# Side-chain replacements at a nanobody interface with TusB

The target is the tRNA 5-methylaminomethyl-2-thiouridine synthase TusB from Pseudohongiella nitratireducens: MTTLHMIASSAHSRDGMADCLALLSPGDGVVLMEEGVLALSRPGLEILQLLAEKLGTSDALYYMQDDLLARGLSAPPDWQGIDMNRLVELHCQHDKSLTWY

The starting binder is a nanobody (VHH): QVQLQESGGGLVQAGGSLRLSCAASGHTSSIHIMGWFRQAPGKEREFVGAILWSGGVTSYADSVKDRFTISRDNAKNTVYLEMNNLKPEDTAVYYCAAKPEIRLGHVIVFKNHYWGQGTQVTVSS

This is the structural model for those sequences.
């Protein structure tokens, strides 16, 4: 069973990234959206590295492109920018999805 | 619970068209995404396409992009798969799937897909 984890709130409001890390398993995916993309403004943030380590890859780390651009942030090299069409596909490719808002 | 019933499968000539329907019943107000998967003999089930229920955004597998179209009828809780320019490699059992949304406090959970029984599509040369 695989899970798509969506983080829609910033770390200061809810610790959804820590909850995501605790539940994360190989084969899962992580999507930052809405306020969640603000984590990418802190390029040394340890929890971003821990997510990649627990997955064993950075290929399943995503961010909503429009949310990043709307906040004036730069695209990180290891995270994949996606649109809503790709998000719908990701939802269907995983058995379950969790959104922290 | 959500129950899904596919219909519209059958035998069609290569280059032809076919329209599949998937009617949802039961606890349908929670449906977030509906879509289509297919499985050819001896192969794994593969994603075909899906539609986001609230906004109508669609997504398609590369192998069917520009040939298949997904649409919905909100009044009937039904999703359609319009298949055009069919090829023998499109031969498969086509499954409808639905992923509902469940709210648990500050977490939204989208449960495992509910599956229909499947409908056979056979494309002959």

Numbering is sequential along each chain and follows no antibody scheme. The site comprises a target helix (M84 to Q93), a short loop (H94 and D95) and a strand (K96 to W100) leading to the terminal Y101. The binder's CDR1, CDR2 and framework cover the helix, while CDR3 pairs with the strand through backbone hydrogen bonds. All structures and binding effects are computed, and none is measured experimentally.

## 1. K99R+H106G

Binder K99 hydrogen-bonds to the backbone of target H91 and H94, and binder H106 pairs its backbone with that of target Y101. The variant is predicted to impair binding, so the starting design remains the running best. No reliable pose emerges to show which replacement is responsible.

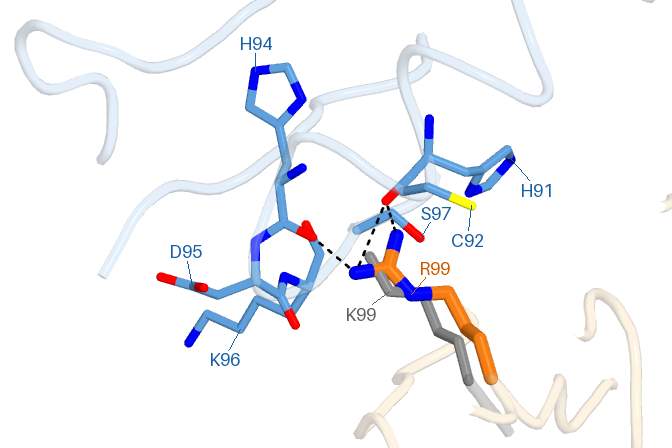
K99R is shown near target H91, H94 and D95, with the old side chain gray, the new one orange and target residues blue. In every panel, a dashed line is a polar contact in that particular model; the discussion ignores those that don't recur across predictions.

## 2. F110Y+K111P

In CDR3, F110 rests against target M6, H91 and S97, while K111 only grazes target D95. The modelled interaction gets stronger, and both replacements carry forward.

Y110 keeps the ring's packing and its backbone bond to target S97, P111 stays peripheral, and binder K99 gains a bond to the backbone of target D95. Binder G105 and V109 lose contact with target Y101 and K96, respectively. Proline may stiffen the loop favorably, although neither replacement is isolated.

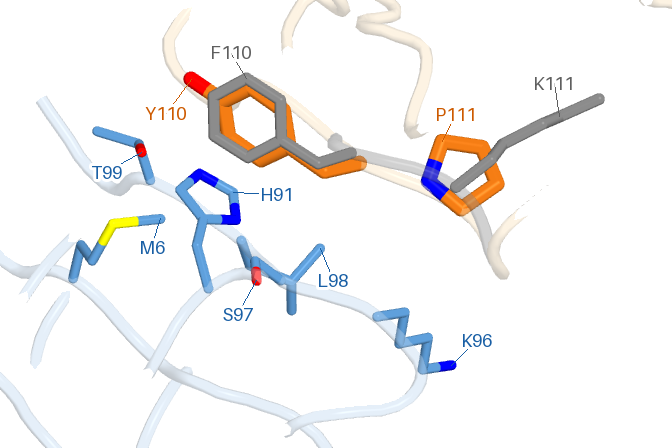
F110Y+K111P is shown with target M6, H91 and K96 to T99.

## 3. I108P+Y110F

Binder I108 shares a backbone hydrogen bond with target T99 and leans on Y101, while binder Y110 contacts target M6, H91 and S97. This pair is predicted to diminish binding sharply and is dropped. The pose is uncertain, but proline lacks an amide hydrogen and plausibly disrupts the strand pairing.

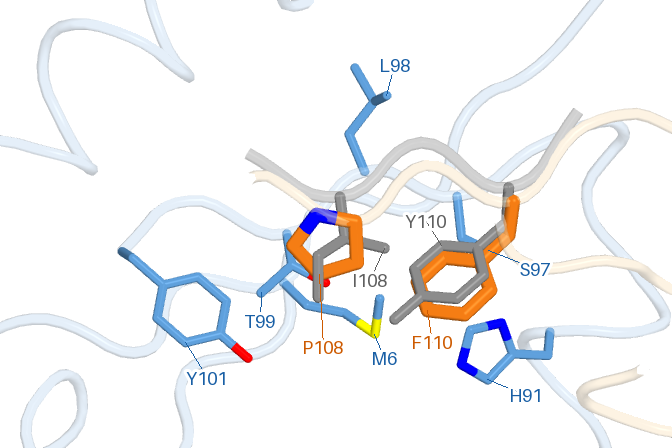
I108P+Y110F is shown with target M6, H91, S97, T99 and Y101.

## 4. L52N+K99D

L52 in CDR2 touches target V88, and binder K99 lies against target H91 while bonding to the backbone of H94 and D95. The modelled interaction gets much weaker, leaving the running best unchanged.

The complex cannot be placed reliably. Aspartate cannot donate hydrogen bonds to backbone carbonyls as lysine does, and asparagine gives up hydrophobic surface, so either could contribute.

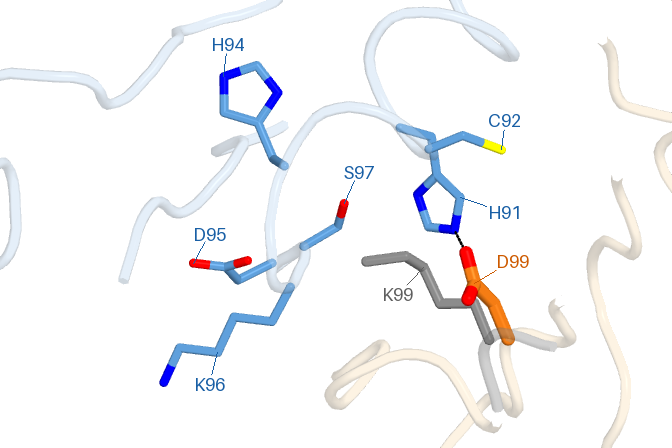
K99D is shown beside target H91, H94 and D95.

## 5. I33F+S59N

I33 in CDR1 contacts target H91, while S59 in CDR2 bonds to the backbone of target N85 and touches V88. The variant is predicted to impair binding severely and is discarded. No dependable pose results, so crowding of the helix by the larger side chains is only a possibility.

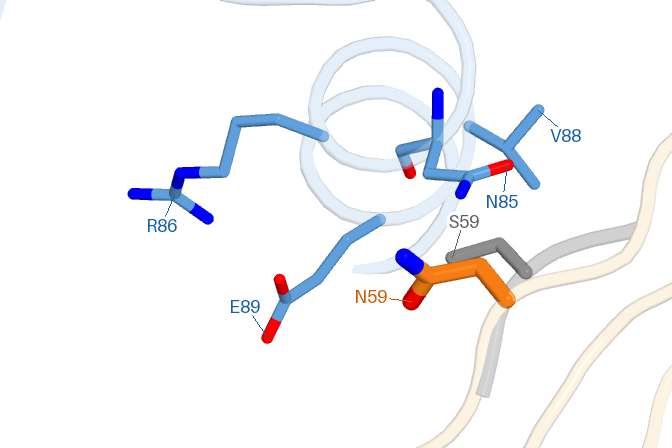
S59N is shown with target N85, R86, V88 and E89.

## 6. P111A+N112R

Binder P111 brushes target D95 and K96, and binder N112 makes a backbone hydrogen bond with target D95. The replacements are predicted to diminish binding greatly and are not kept.

R112 forms a salt bridge with target D95, but binder positions 99 and 112 both lose their bonds to that residue's backbone. The charge pair may not make up for those losses or for a more flexible loop.

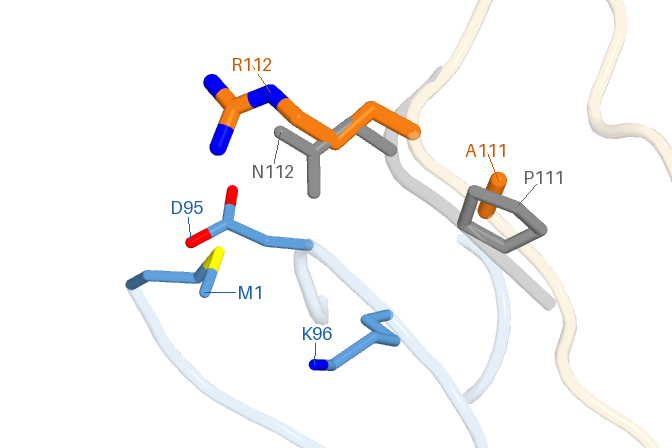
P111A+N112R is shown near target M1, D95 and K96.

## 7. K99R

Binder K99 lies against target H91 and bonds to the backbone of H94 and D95. On its own, arginine is predicted to improve binding, and it enters the running best.

R99 bonds to the backbone of target H91 as well as H94 and D95, and binder I33 gains contact with target C92. The branched guanidinium group probably suits the carbonyls exposed where the helix ends.

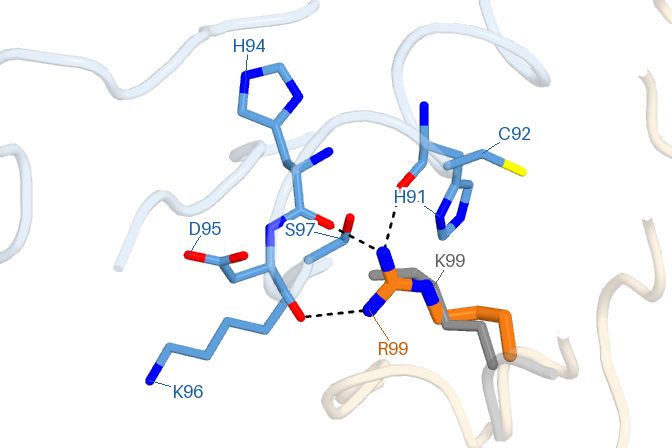
K99R is shown with target H91, C92 and H94 to S97.

## 8. N112K

In the running best, binder N112 now only skims target D95 and K96. Predicted binding is essentially unchanged, and asparagine stays. K112 makes only glancing contact with target D95, which suggests that its positive charge finds little use.

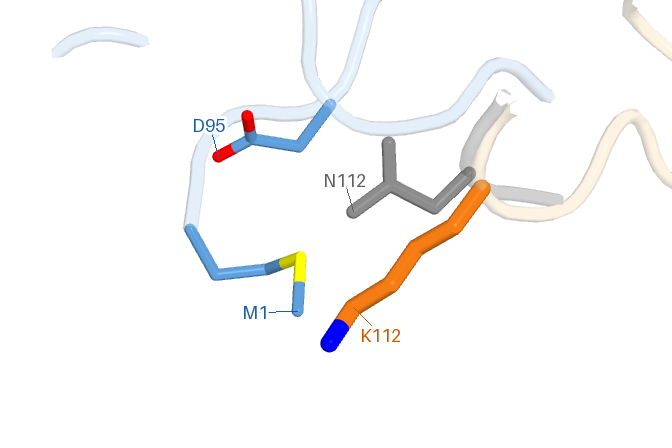
N112K is shown with target M1 and D95.

## 9. H106G+N112E

Binder H106 rests on target R14 and pairs with the backbone of Y101, while binder N112 has only marginal contacts. The variant is predicted to boost binding and becomes the running best.

G106 gives up target R14 but keeps the backbone bond, E112 reaches target M1, and binder I108 gains packing against target T99. The loop may settle better along the strand, though the credit cannot be divided. The design now contains both replacements from variant 1, so their effect appears to depend on the surrounding sequence.

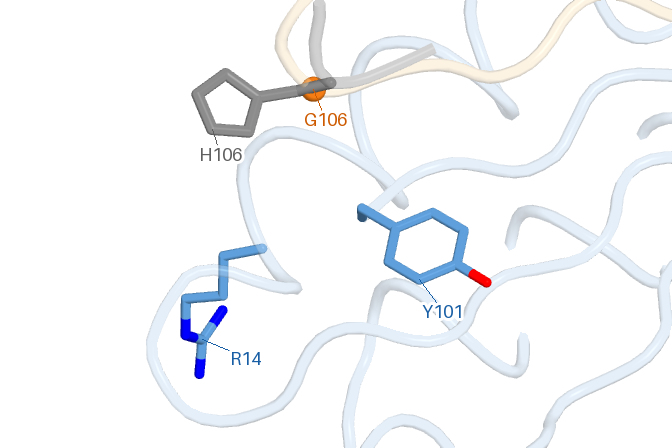
H106G is shown with target R14 and Y101.

## 10. Y110A+E112H

Binder Y110 sits against target M6, H91 and S97, and binder E112 against target M1. The modelled interaction gets far weaker, and neither replacement is retained.

A110 keeps only the backbone bond to target S97, while H112 leaves target M1 and scarcely reaches D95. Loss of the ring's packing is a likely cause, although histidine may add to it.

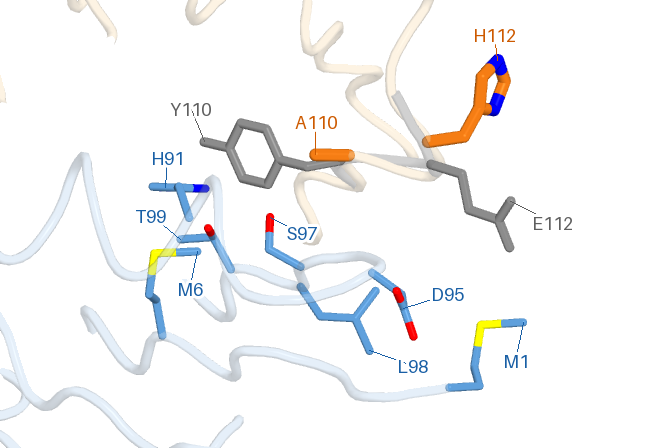
Y110A+E112H is shown with target M1, M6, H91, D95 and S97.

## 11. R103D

R103 in CDR3 has no persistent contact with the target. Its replacement is predicted to improve binding and carries forward.

D103 both hydrogen-bonds to and lies against target Y101, and binder Y110 gains contact with target L98. The short carboxylate side chain may anchor this part of the loop to the target's last residue.

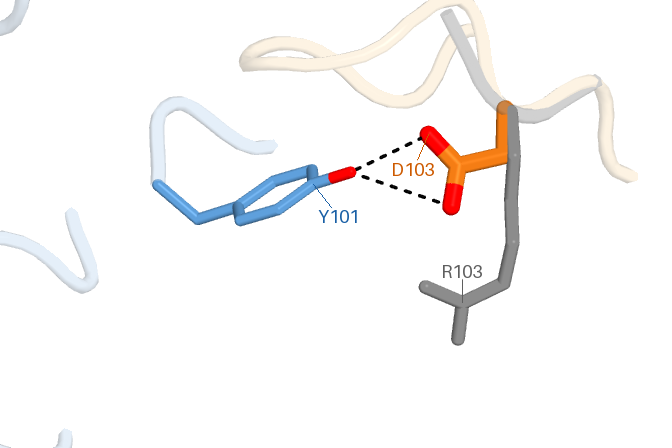
R103D is shown beside target Y101.

## 12. Y110T

Binder Y110 now contacts target M6, H91, S97 and L98 and hydrogen-bonds to T99. Threonine is predicted to diminish binding, so tyrosine stays.

T110 retains target H91 and adds a hydrogen bond to S97, but no longer reaches M6, L98 or T99. A small polar side chain apparently cannot replace the ring's broad packing.

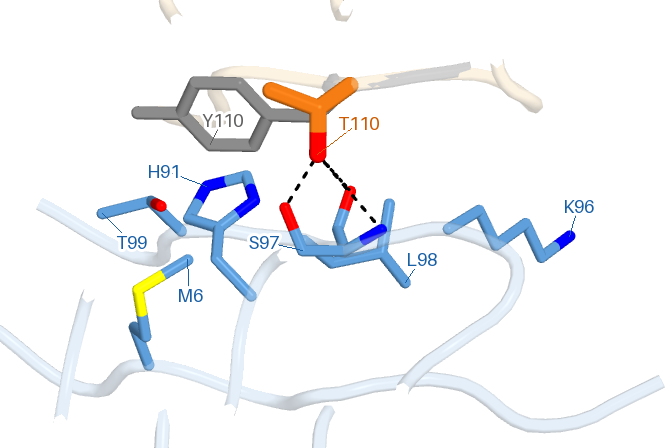
Y110T is shown with target M6, H91 and K96 to T99.

## 13. A50I+V107W

Binder A50 lightly touches target V88 and C92, and binder V107 rests on target W100. The modelled interaction gets markedly weaker, and the running best stands. With no trustworthy pose, contacts cannot explain the result, though either larger side chain might obstruct the fit.

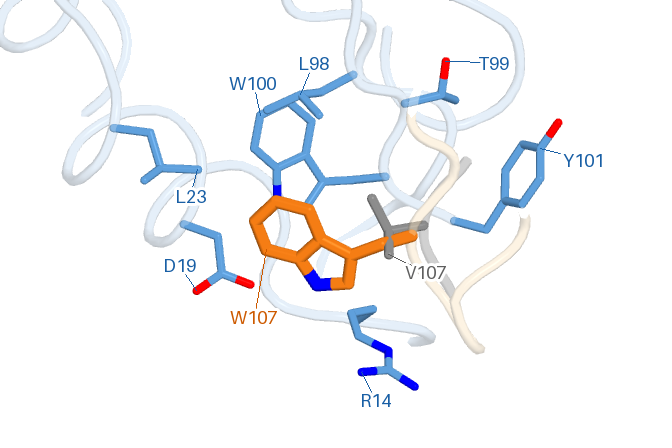
V107W is shown with target R14, D19, L23 and L98 to Y101.

## 14. S59Q+P111D

Binder S59 bonds to the backbone of target N85 and touches V88 and E89, while binder P111 grazes target D95 and K96. The pair is predicted to impair binding heavily and is rejected.

Both new residues keep those contacts, and binder H32 and L52 gain others. However, binder I33, F37 and F47 lose their packing against target H91, C92 and E89, respectively. A longer residue at 59 or the loss of proline may shift the binder on the helix.

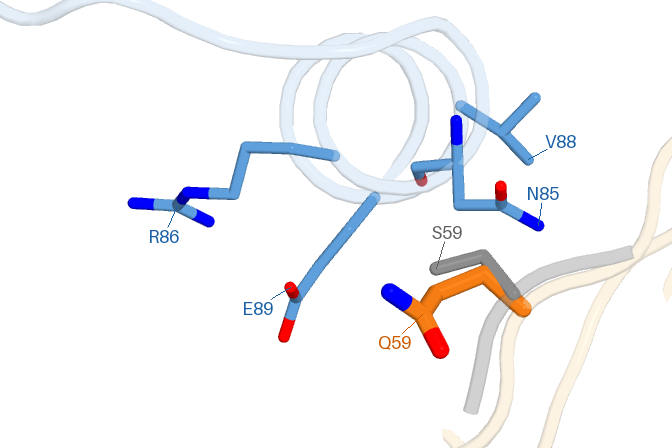
S59Q is shown with target N85, R86, V88 and E89.

## 15. I33L+Y110F

Binder I33 touches target H91 and C92, while binder Y110 contacts target M6, H91, S97 and L98 and bonds to T99. The modelled interaction stays about level, and the variant is not adopted.

L33 preserves its contacts, and F110 keeps target M6, H91 and S97 but loses L98 and T99. Binder V57 and T58 lose their helix contacts as L52 gains one. The ring at 110 seems to matter more than its hydroxyl, which points to I108P as the likelier problem in variant 3.

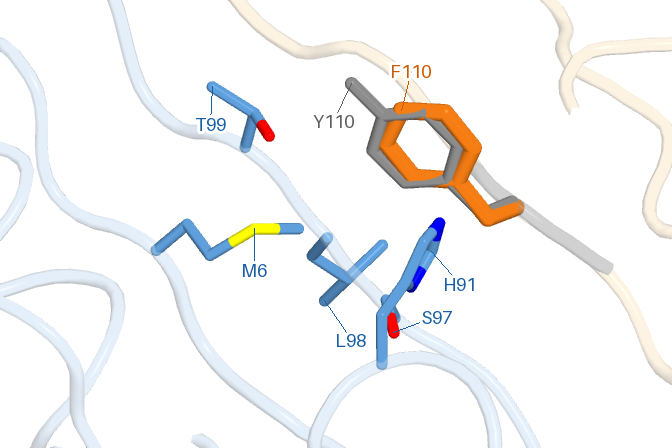
Y110F is shown with target M6, H91 and S97 to T99.

## 16. H32L+V107W

H32 in CDR1 lies against target H91, and V107 in CDR3 against target W100. The variant is predicted to diminish binding and is set aside.

Both positions keep their partners. Binder I33 and S59 lose packing against target C92 and N85, while binder L52 and Y110 gain some. V107W also appears in variant 13, suggesting that its bulk is unhelpful, but it is never tested alone.

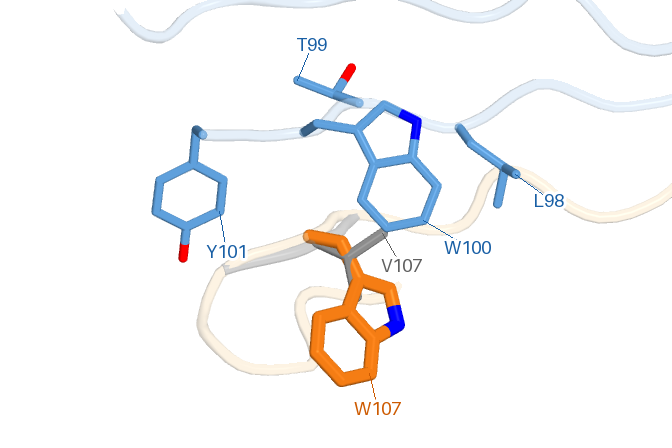
V107W is shown with target L98 to Y101.

## The overall best design

The best design, variant 11, carries K99R+R103D+H106G+F110Y+K111P+N112E and is predicted to bind far more strongly than the start, with a confidently modelled interface.

Its sequence is: QVQLQESGGGLVQAGGSLRLSCAASGHTSSIHIMGWFRQAPGKEREFVGAILWSGGVTSYADSVKDRFTISRDNAKNTVYLEMNNLKPEDTAVYYCAARPEIDLGGVIVYPEHYWGQGTQVTVSS

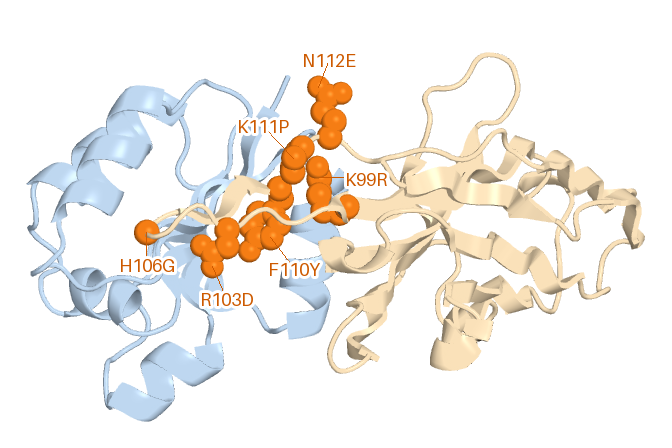
The final complex shows the target in pale blue and the binder in pale orange, with side chains that differ from the start as orange spheres.

## What this target wants from a binder

The predictions favor a CDR3 whose backbone at 106, 108 and 110 pairs with target Y101, T99 and S97. Single replacements support arginine at binder 99 for the backbone at the helix end, aspartate at 103 for target Y101, and an aromatic ring at 110 against target M6, H91 and S97. Binder G106, P111 and E112 are favored only as parts of combinations. On the helix, the favored design keeps hydrophobic binder I33, F37 and F47 around target C92, and a small S59 beside target N85.

The predictions disfavor small side chains at binder 110. Less certainly, because these come from paired replacements, they also disfavor proline at 108, aspartate at 99, removal of P111, and added bulk at 33, 50, 59 or 107.